Designing a helical minibinder against a metal-responsive regulator

A phenylalanine on one of the target's helices lies at the heart of this binding site, offering an aromatic surface among charged neighbours. The target is the Cd(II)/Pb(II)-responsive transcriptional regulator from Sphaerotilus, and the binder is a 63-residue miniprotein. Every structure and outcome described here is computed, and none rests on a binding measurement.

Target sequence: MRIGEIARASGASVTMVRFYEREGLLPEPMRSVGNYRVYEGHHVSLLRFILHCRSLGLTLDEVRSLLKFMAMPDQGCALVNHLLDEHIARVTEKIGQLQTLQNELQRIREKCHGSDSLSQCGILHELSNPA

Starting design: NNSEQKLRELRHPMEFYEELVEEYREAYAAADPGDEEDRRRLRELLRQIEDAMQFMQEAYEAL

Here is the predicted structure of the unmutated complex.
């Protein structure tokens, strides 16, 4: 496969293929006589896996560690579980931050009764106050 | 625990972006403005640079 074909087969852009190759997550492919990269089925599978992990919010370093742990027959499962637990904790923390933001916005929204004039709008007064 | 990891996450796409910009400069310097193949290559590199800017935006938003 040429780079455009692996991009289509994996749902990535050509730019993504180049990026993950540059980062060492996607192994360097063989080159043809015409000096173009030749990608194989295992590159497609690996790229799909990388993209899936990234869509779950895993960082580049976490994906790198996950691939390394998956190659360890003795300790890999425990290391994978620990990595995922730490990621879940970060996601949980972000959810809390967003809930706090939601509550603050809702409190500000409750300062306006909808029919008030702009000069009497509690929303503008609350946003104008220093924190 | 991981301020340096967050900076590394942003640094990777930044370095890639910088490499693409340099590739574009080299292609531009070598390009014949009347040659359609050279213009097509420059347009493709600009598209890749735009994608890399999106990678940086996504990394920044995750910080």
């Amino acid at each position: 496969m040429r780079i455009g074909e692996i991009a289509r087969a994996s749902g990535a852009s050509v730019t993504m293929v180049r990026f993950y190759e540059r980062e060492g997550l996607l192994p360097e492919p063989m080159r043809s006589v015409g000096n173009y990269r030749v990608y194989e089925g295992h590159h497609v599978s690996l790229l799909r896996f990388i993209l899936h992990c990234r869509s779950l919010g895993l960082t580049l370093d976490e994906v790198r560690s996950l691939l390394k742990f998956m190659a360890m027959p003795d300790q890999g499962c425990a290391l994978v579980n620990h990595l995922l637990d730490e990621h879940i904790a970060r996601v949980t923390e972000k959810i809390g931050q967003l809930q706090t933001l939601q509550n603050e916005l809702q409190r500000i929204r409750e300062k306006c009764h909808g029919s008030d004039s702009l000069s009497q709008c509690g929303i503008l007064h609350e946003l104008s106050n220093p924190a | 625990n991981n301020s340096e990891q967050k900076l590394r996450e942003l640094r990777h796409p930044m370095e890639f972006y910088e490499e693409l910009v340099e590739e574009y400069r080299e292609a531009y310097a070598a390009a014949d403005p009347g040659d359609e193949e050279d213009r097509r290559r420059l347009r493709e590199l600009l598209r890749q640079i735009e994608d890399a800017m999106q990678f940086m935006q996504e990394a920044y938003e995750a910080l």

That phenylalanine is the target's Phe19. In the starting model, His12, Pro13 and Phe16 of the binder's first helix gather around it, while nearby charged side chains pair with the target's Arg18, Arg22, Arg54 and Asp61. The second helix rests against the target's Thr15 and Met16. Each round makes one replacement in the binder and compares the result with the best design so far.

Round 1. E23Q, in the first helix, is expected to reduce affinity. The binder's Glu23 forms a salt bridge with the target's Arg18, whereas the glutamine variant has no reliably modelled binding position. Glutamine is similar in size but neutral, which suggests that the charge matters. The starting design stays.

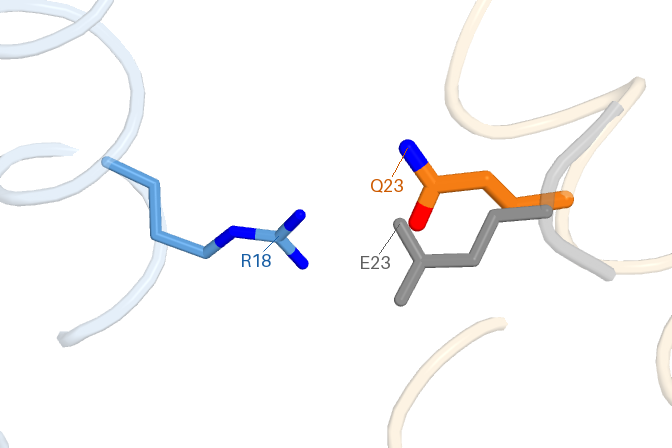
E23Q beside the target's Arg18, with the variant laid onto the earlier design's pose; in close-ups the old side chain is gray, the new one orange and the target's residues blue. Only one of the repeated predictions is pictured each time, with dashes for its possible hydrogen bonds; the text follows the consensus of the predictions, so the two can differ.

Round 2. With E15R, predicted affinity decreases, and the replacement is dropped. Glu15, on the binder's first helix, pairs with the target's Arg22. An arginine here would bring two positive charges together, a likely cause, although the variant's placement is too uncertain to show this.

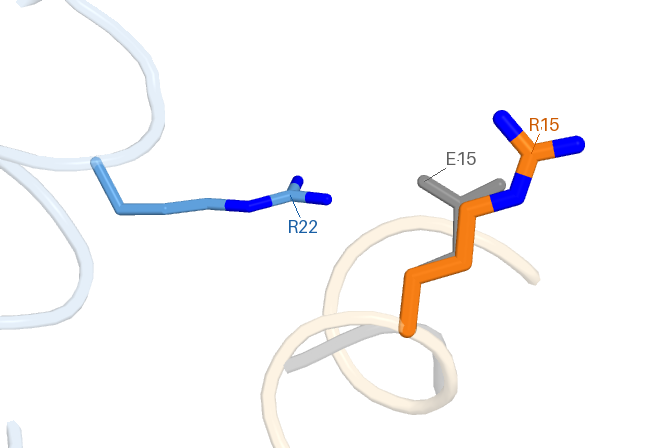
E15R and the target's Arg22.

Round 3. D51E leaves predicted affinity about the same. From the binder's second helix, Asp51 lies against the target's Thr15 and hydrogen-bonds to it. The longer glutamate keeps these contacts and also bonds to Ser13 in a target loop. The added bond brings no evident advantage, so aspartate remains.

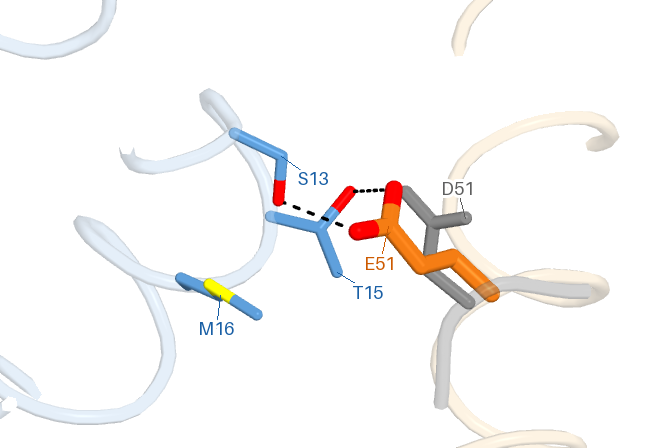
D51E with the target's Ser13, Thr15 and Met16.

Round 4. For R8Y, the prediction is a decrease in affinity. Arg8 of the binder's first helix makes a salt bridge with the target's Asp61, and with tyrosine the complex cannot be modelled with confidence. A neutral ring is probably a poor substitute for a positive charge facing a carboxylate. Arginine is retained.

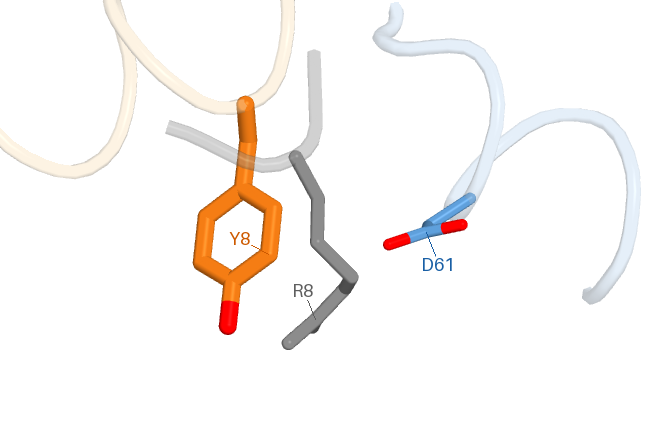
R8Y and the target's Asp61.

Round 5. Q5M is expected to enhance affinity. Gln5, near the start of the binder's first helix, has no consistent partner, but methionine settles against the target's Thr59 and Arg90. Its flexible, nonpolar side chain may cover the carbon-rich parts of these residues. This variant becomes the best design so far.

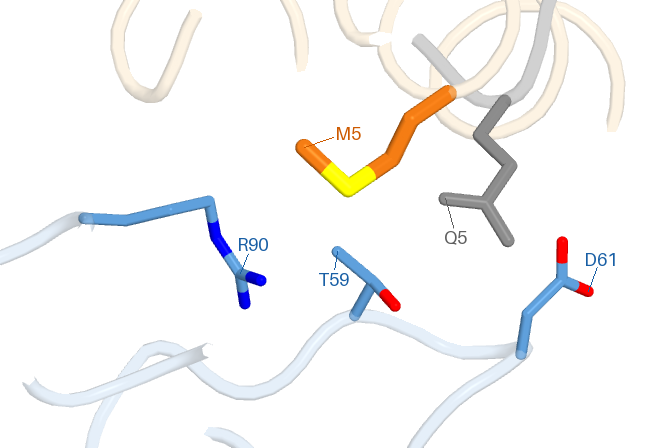
Q5M with the target's Thr59, Asp61 and Arg90.

Round 6. Predicted affinity decreases sharply with F55H, which is discarded. In the best design so far, Phe55 of the second helix covers the target's Thr15, Met16 and Phe19. The histidine variant finds no dependable binding position. Its smaller, more polar ring presumably suits this largely nonpolar patch poorly.

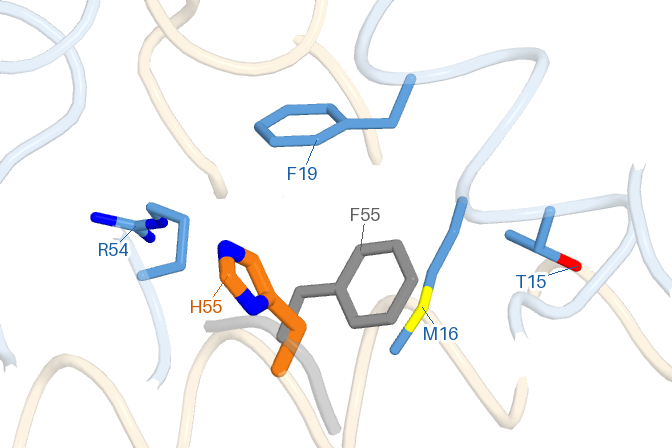
F55H, laid onto the earlier design's pose, with the target's Thr15, Met16, Phe19 and Arg54.

Round 7. E15G is expected to reduce affinity. Glycine gives up the salt bridge and hardly reaches the target's Arg22. Elsewhere, the binder's Glu9 gains contact with the target's Leu60, and its His12 hydrogen-bonds to Asp61 and, through the backbone, to Arg22. These gains apparently cannot offset the lost charge pair, and glycine may also loosen the helix. Glu15 stays.

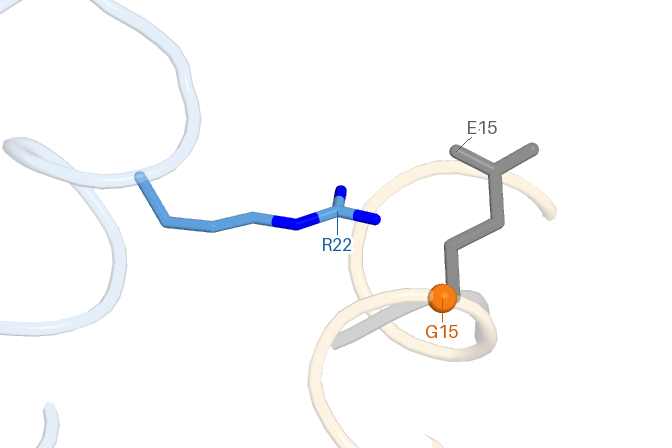
E15G and the target's Arg22.

Round 8. E9F brings a large decrease in predicted affinity and is not kept. Glu9, in the binder's first helix, forms a salt bridge with the target's Arg54, lies against Thr59 and hydrogen-bonds to the backbone of Leu60. The variant's placement is uncertain, but phenylalanine can make neither polar interaction, which plausibly explains the loss.

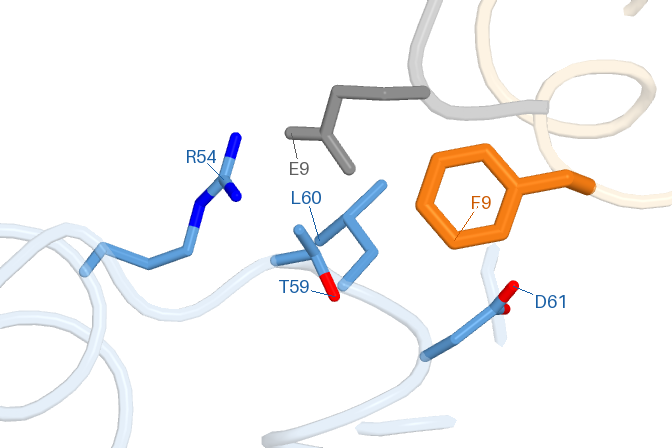
E9F, laid onto the earlier design's pose, with the target's Arg54, Thr59, Leu60 and Asp61.

Round 9. E23K is expected to reduce affinity greatly, so the glutamate remains. Lysine puts a positive charge where the binder paired with the target's Arg18, and no convincing complex emerges. Read alongside round 1, this suggests that removing the negative charge is costly and reversing it more so.

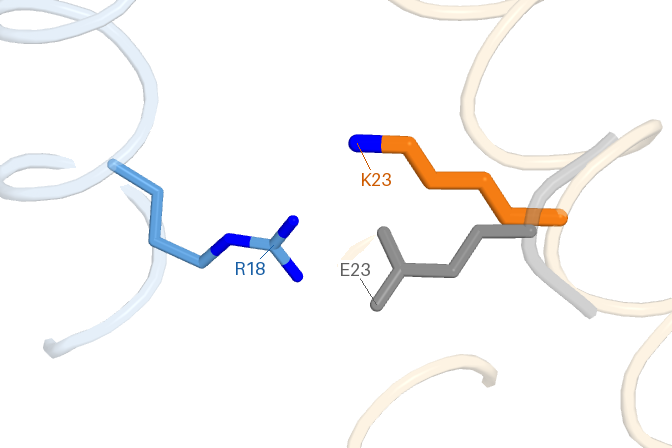
E23K, laid onto the earlier design's pose, beside the target's Arg18.

Round 10. Under H12Q, predicted affinity decreases. His12 of the binder's first helix touches the target's Phe19, Glu23 and Leu60, and hydrogen-bonds to that glutamate. Glutamine still lies against the target's Glu23 and Leu60 but loses both the bond and the Phe19 contact. It may occupy much the same room for less return, and it is set aside.

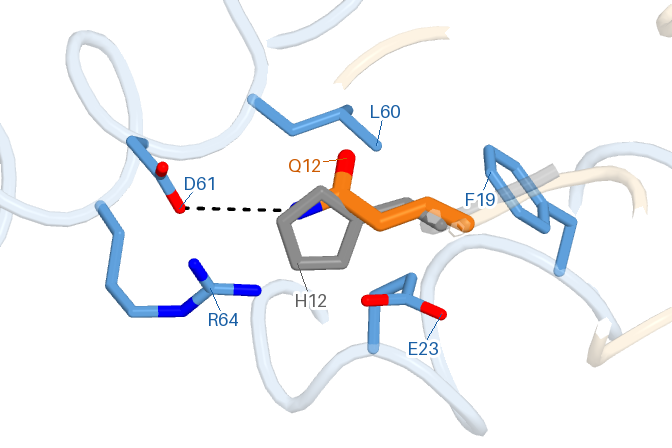
H12Q with the target's Phe19, Glu23, Leu60, Asp61 and Arg64.

Round 11. With H12A, predicted affinity increases markedly. Of histidine's partners on the target, alanine keeps only Phe19, and the binder's Met5 also loses touch with the target's Arg90. The contacts alone do not explain the gain. Possibly a small side chain lets the helix sit more comfortably, preserving the Phe19 contact without burying a bulky polar group such as histidine or glutamine. Ala12 joins Met5 in the best design so far.

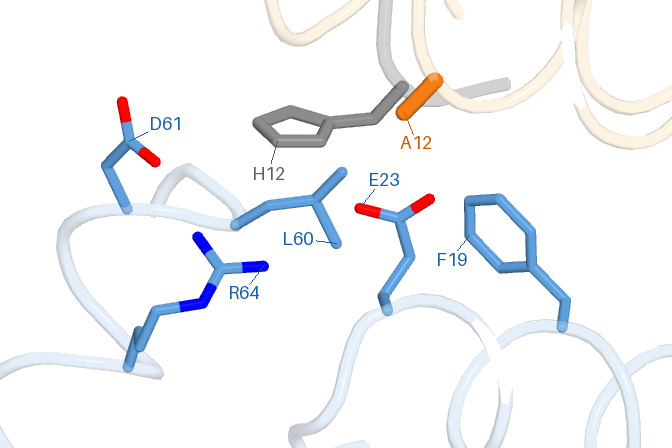
H12A with the target's Phe19, Glu23, Leu60, Asp61 and Arg64.

Round 12. N2Y is expected to enhance affinity. At the tip of the binder's first helix, Asn2 only grazes the target's Arg90, whereas tyrosine packs against it. Aromatic rings often associate well with arginine, which may account for the gain, though the binder's Met5 also picks up contact with the target's Asp61. Tyr2 is carried forward.

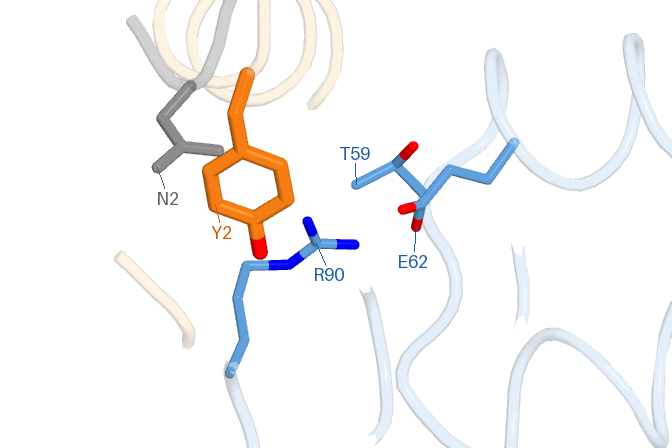
N2Y with the target's Thr59, Glu62 and Arg90.

Round 13. Predicted affinity is essentially unchanged by F55M. Methionine keeps contact with the target's Phe19 but leaves Thr15 and Met16. Taken with the histidine result, this suggests that nonpolar character matters more here than a ring does. The binder keeps Phe55.

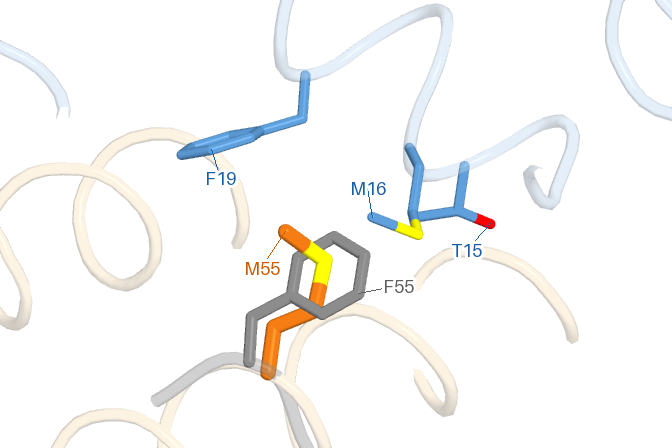
F55M with the target's Thr15, Met16 and Phe19.

Round 14. E26D has no appreciable effect on predicted affinity and is not adopted. Neither acid makes lasting contact with the target from this part of the first helix, so shortening the side chain probably alters little.

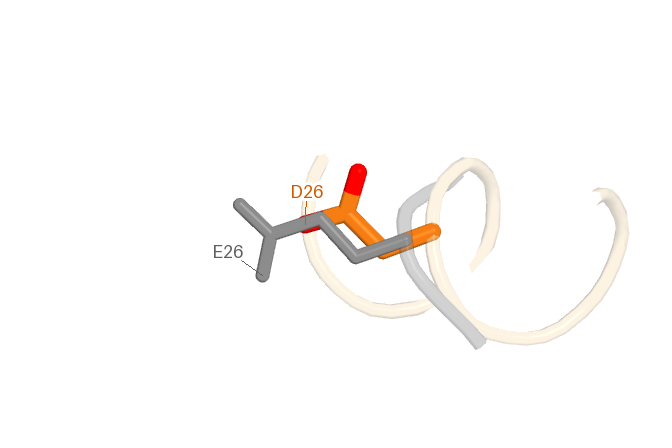
E26D, with no target residue close enough to be drawn.

Round 15. With E44D, predicted affinity holds steady. This position in the second helix has no regular target partner before or after the replacement, and its charge is preserved. The best design so far stands.

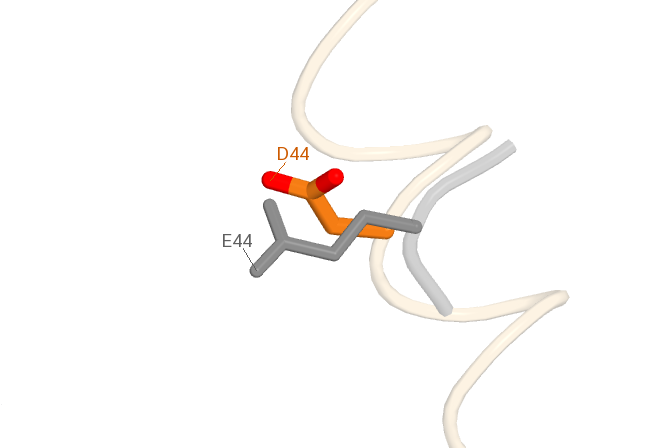
E44D, with no target residue near enough to show.

Round 16. L46R is expected to leave affinity much as it is. Exchanging a nonpolar side chain for a charged one is a substantial change, but neither engages the target from this spot in the second helix. Leucine stays.

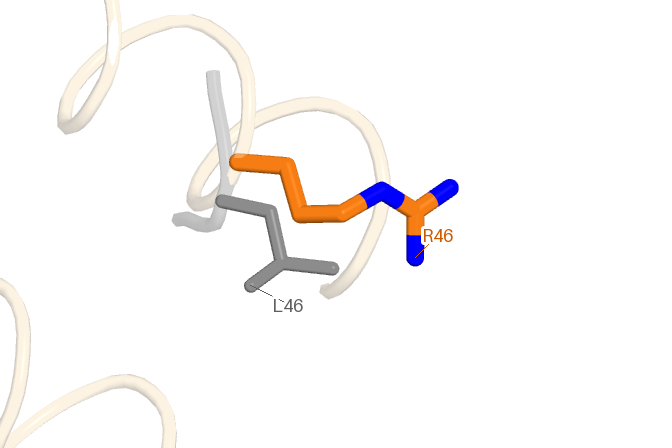
L46R, with no target residue within drawing range.

Round 17. E15G is tried again, now alongside Tyr2 and Ala12, and predicted affinity decreases steeply. The salt bridge to the target's Arg22 disappears once more. The backbone of the binder's Ala12 gains a hydrogen bond to Arg22, but Met5 loses the target's Thr59. As in round 7, a backbone bond seems a poor exchange for the charge pair, and the replacement is rejected.

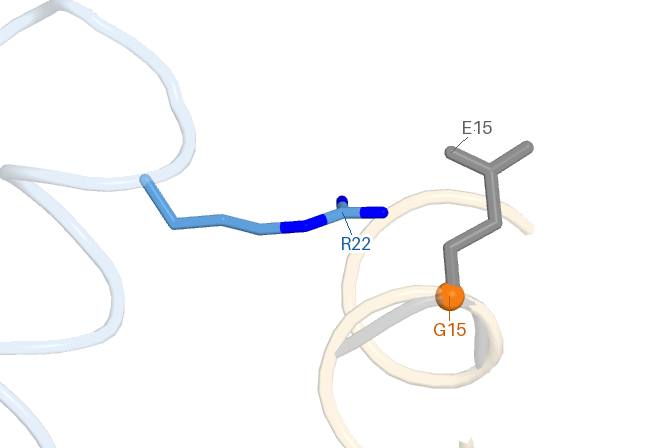
E15G and the target's Arg22.

The best design overall is that of round 12, combining Q5M, H12A and N2Y. Its interface is modelled with confidence, and its predicted affinity is far higher than that of the starting design.

Final design: NYSEMKLRELRAPMEFYEELVEEYREAYAAADPGDEEDRRRLRELLRQIEDAMQFMQEAYEAL

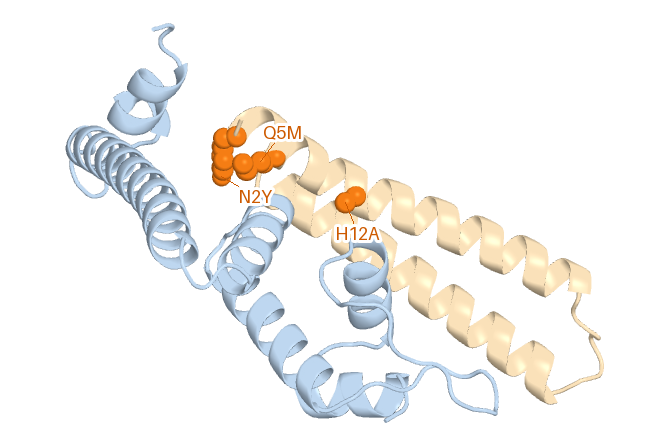
The whole final complex, with the target pale blue, the binder pale orange and the side chains that differ from the start as orange spheres.

For this target, the predictions favor a nonpolar core around its Phe19, formed by the binder's Ala12, Pro13, Phe16 and Phe55. Position 12 does best with a small side chain, and position 55 accepts phenylalanine or methionine. At the edge, the predictions favor Tyr2 against the target's Arg90 and Met5 against its Thr59, Asp61 and Glu62.

Around the core, they favor complementary charges: the binder's Glu9, Glu15 and Glu23 facing the target's Arg54, Arg22 and Arg18 respectively, and its Arg8 facing Asp61. Either acid serves at position 51, beside the target's Thr15. The binder's Glu19 also pairs with Arg22, and its Gln48 bonds to Arg18, though these two, like Pro13 and Phe16, are never varied. The replacements at positions 26, 44 and 46 make little difference. The predictions argue against neutralizing or reversing the tested charge pairs, against glycine at position 15, and against bulky polar side chains at positions 12 and 55.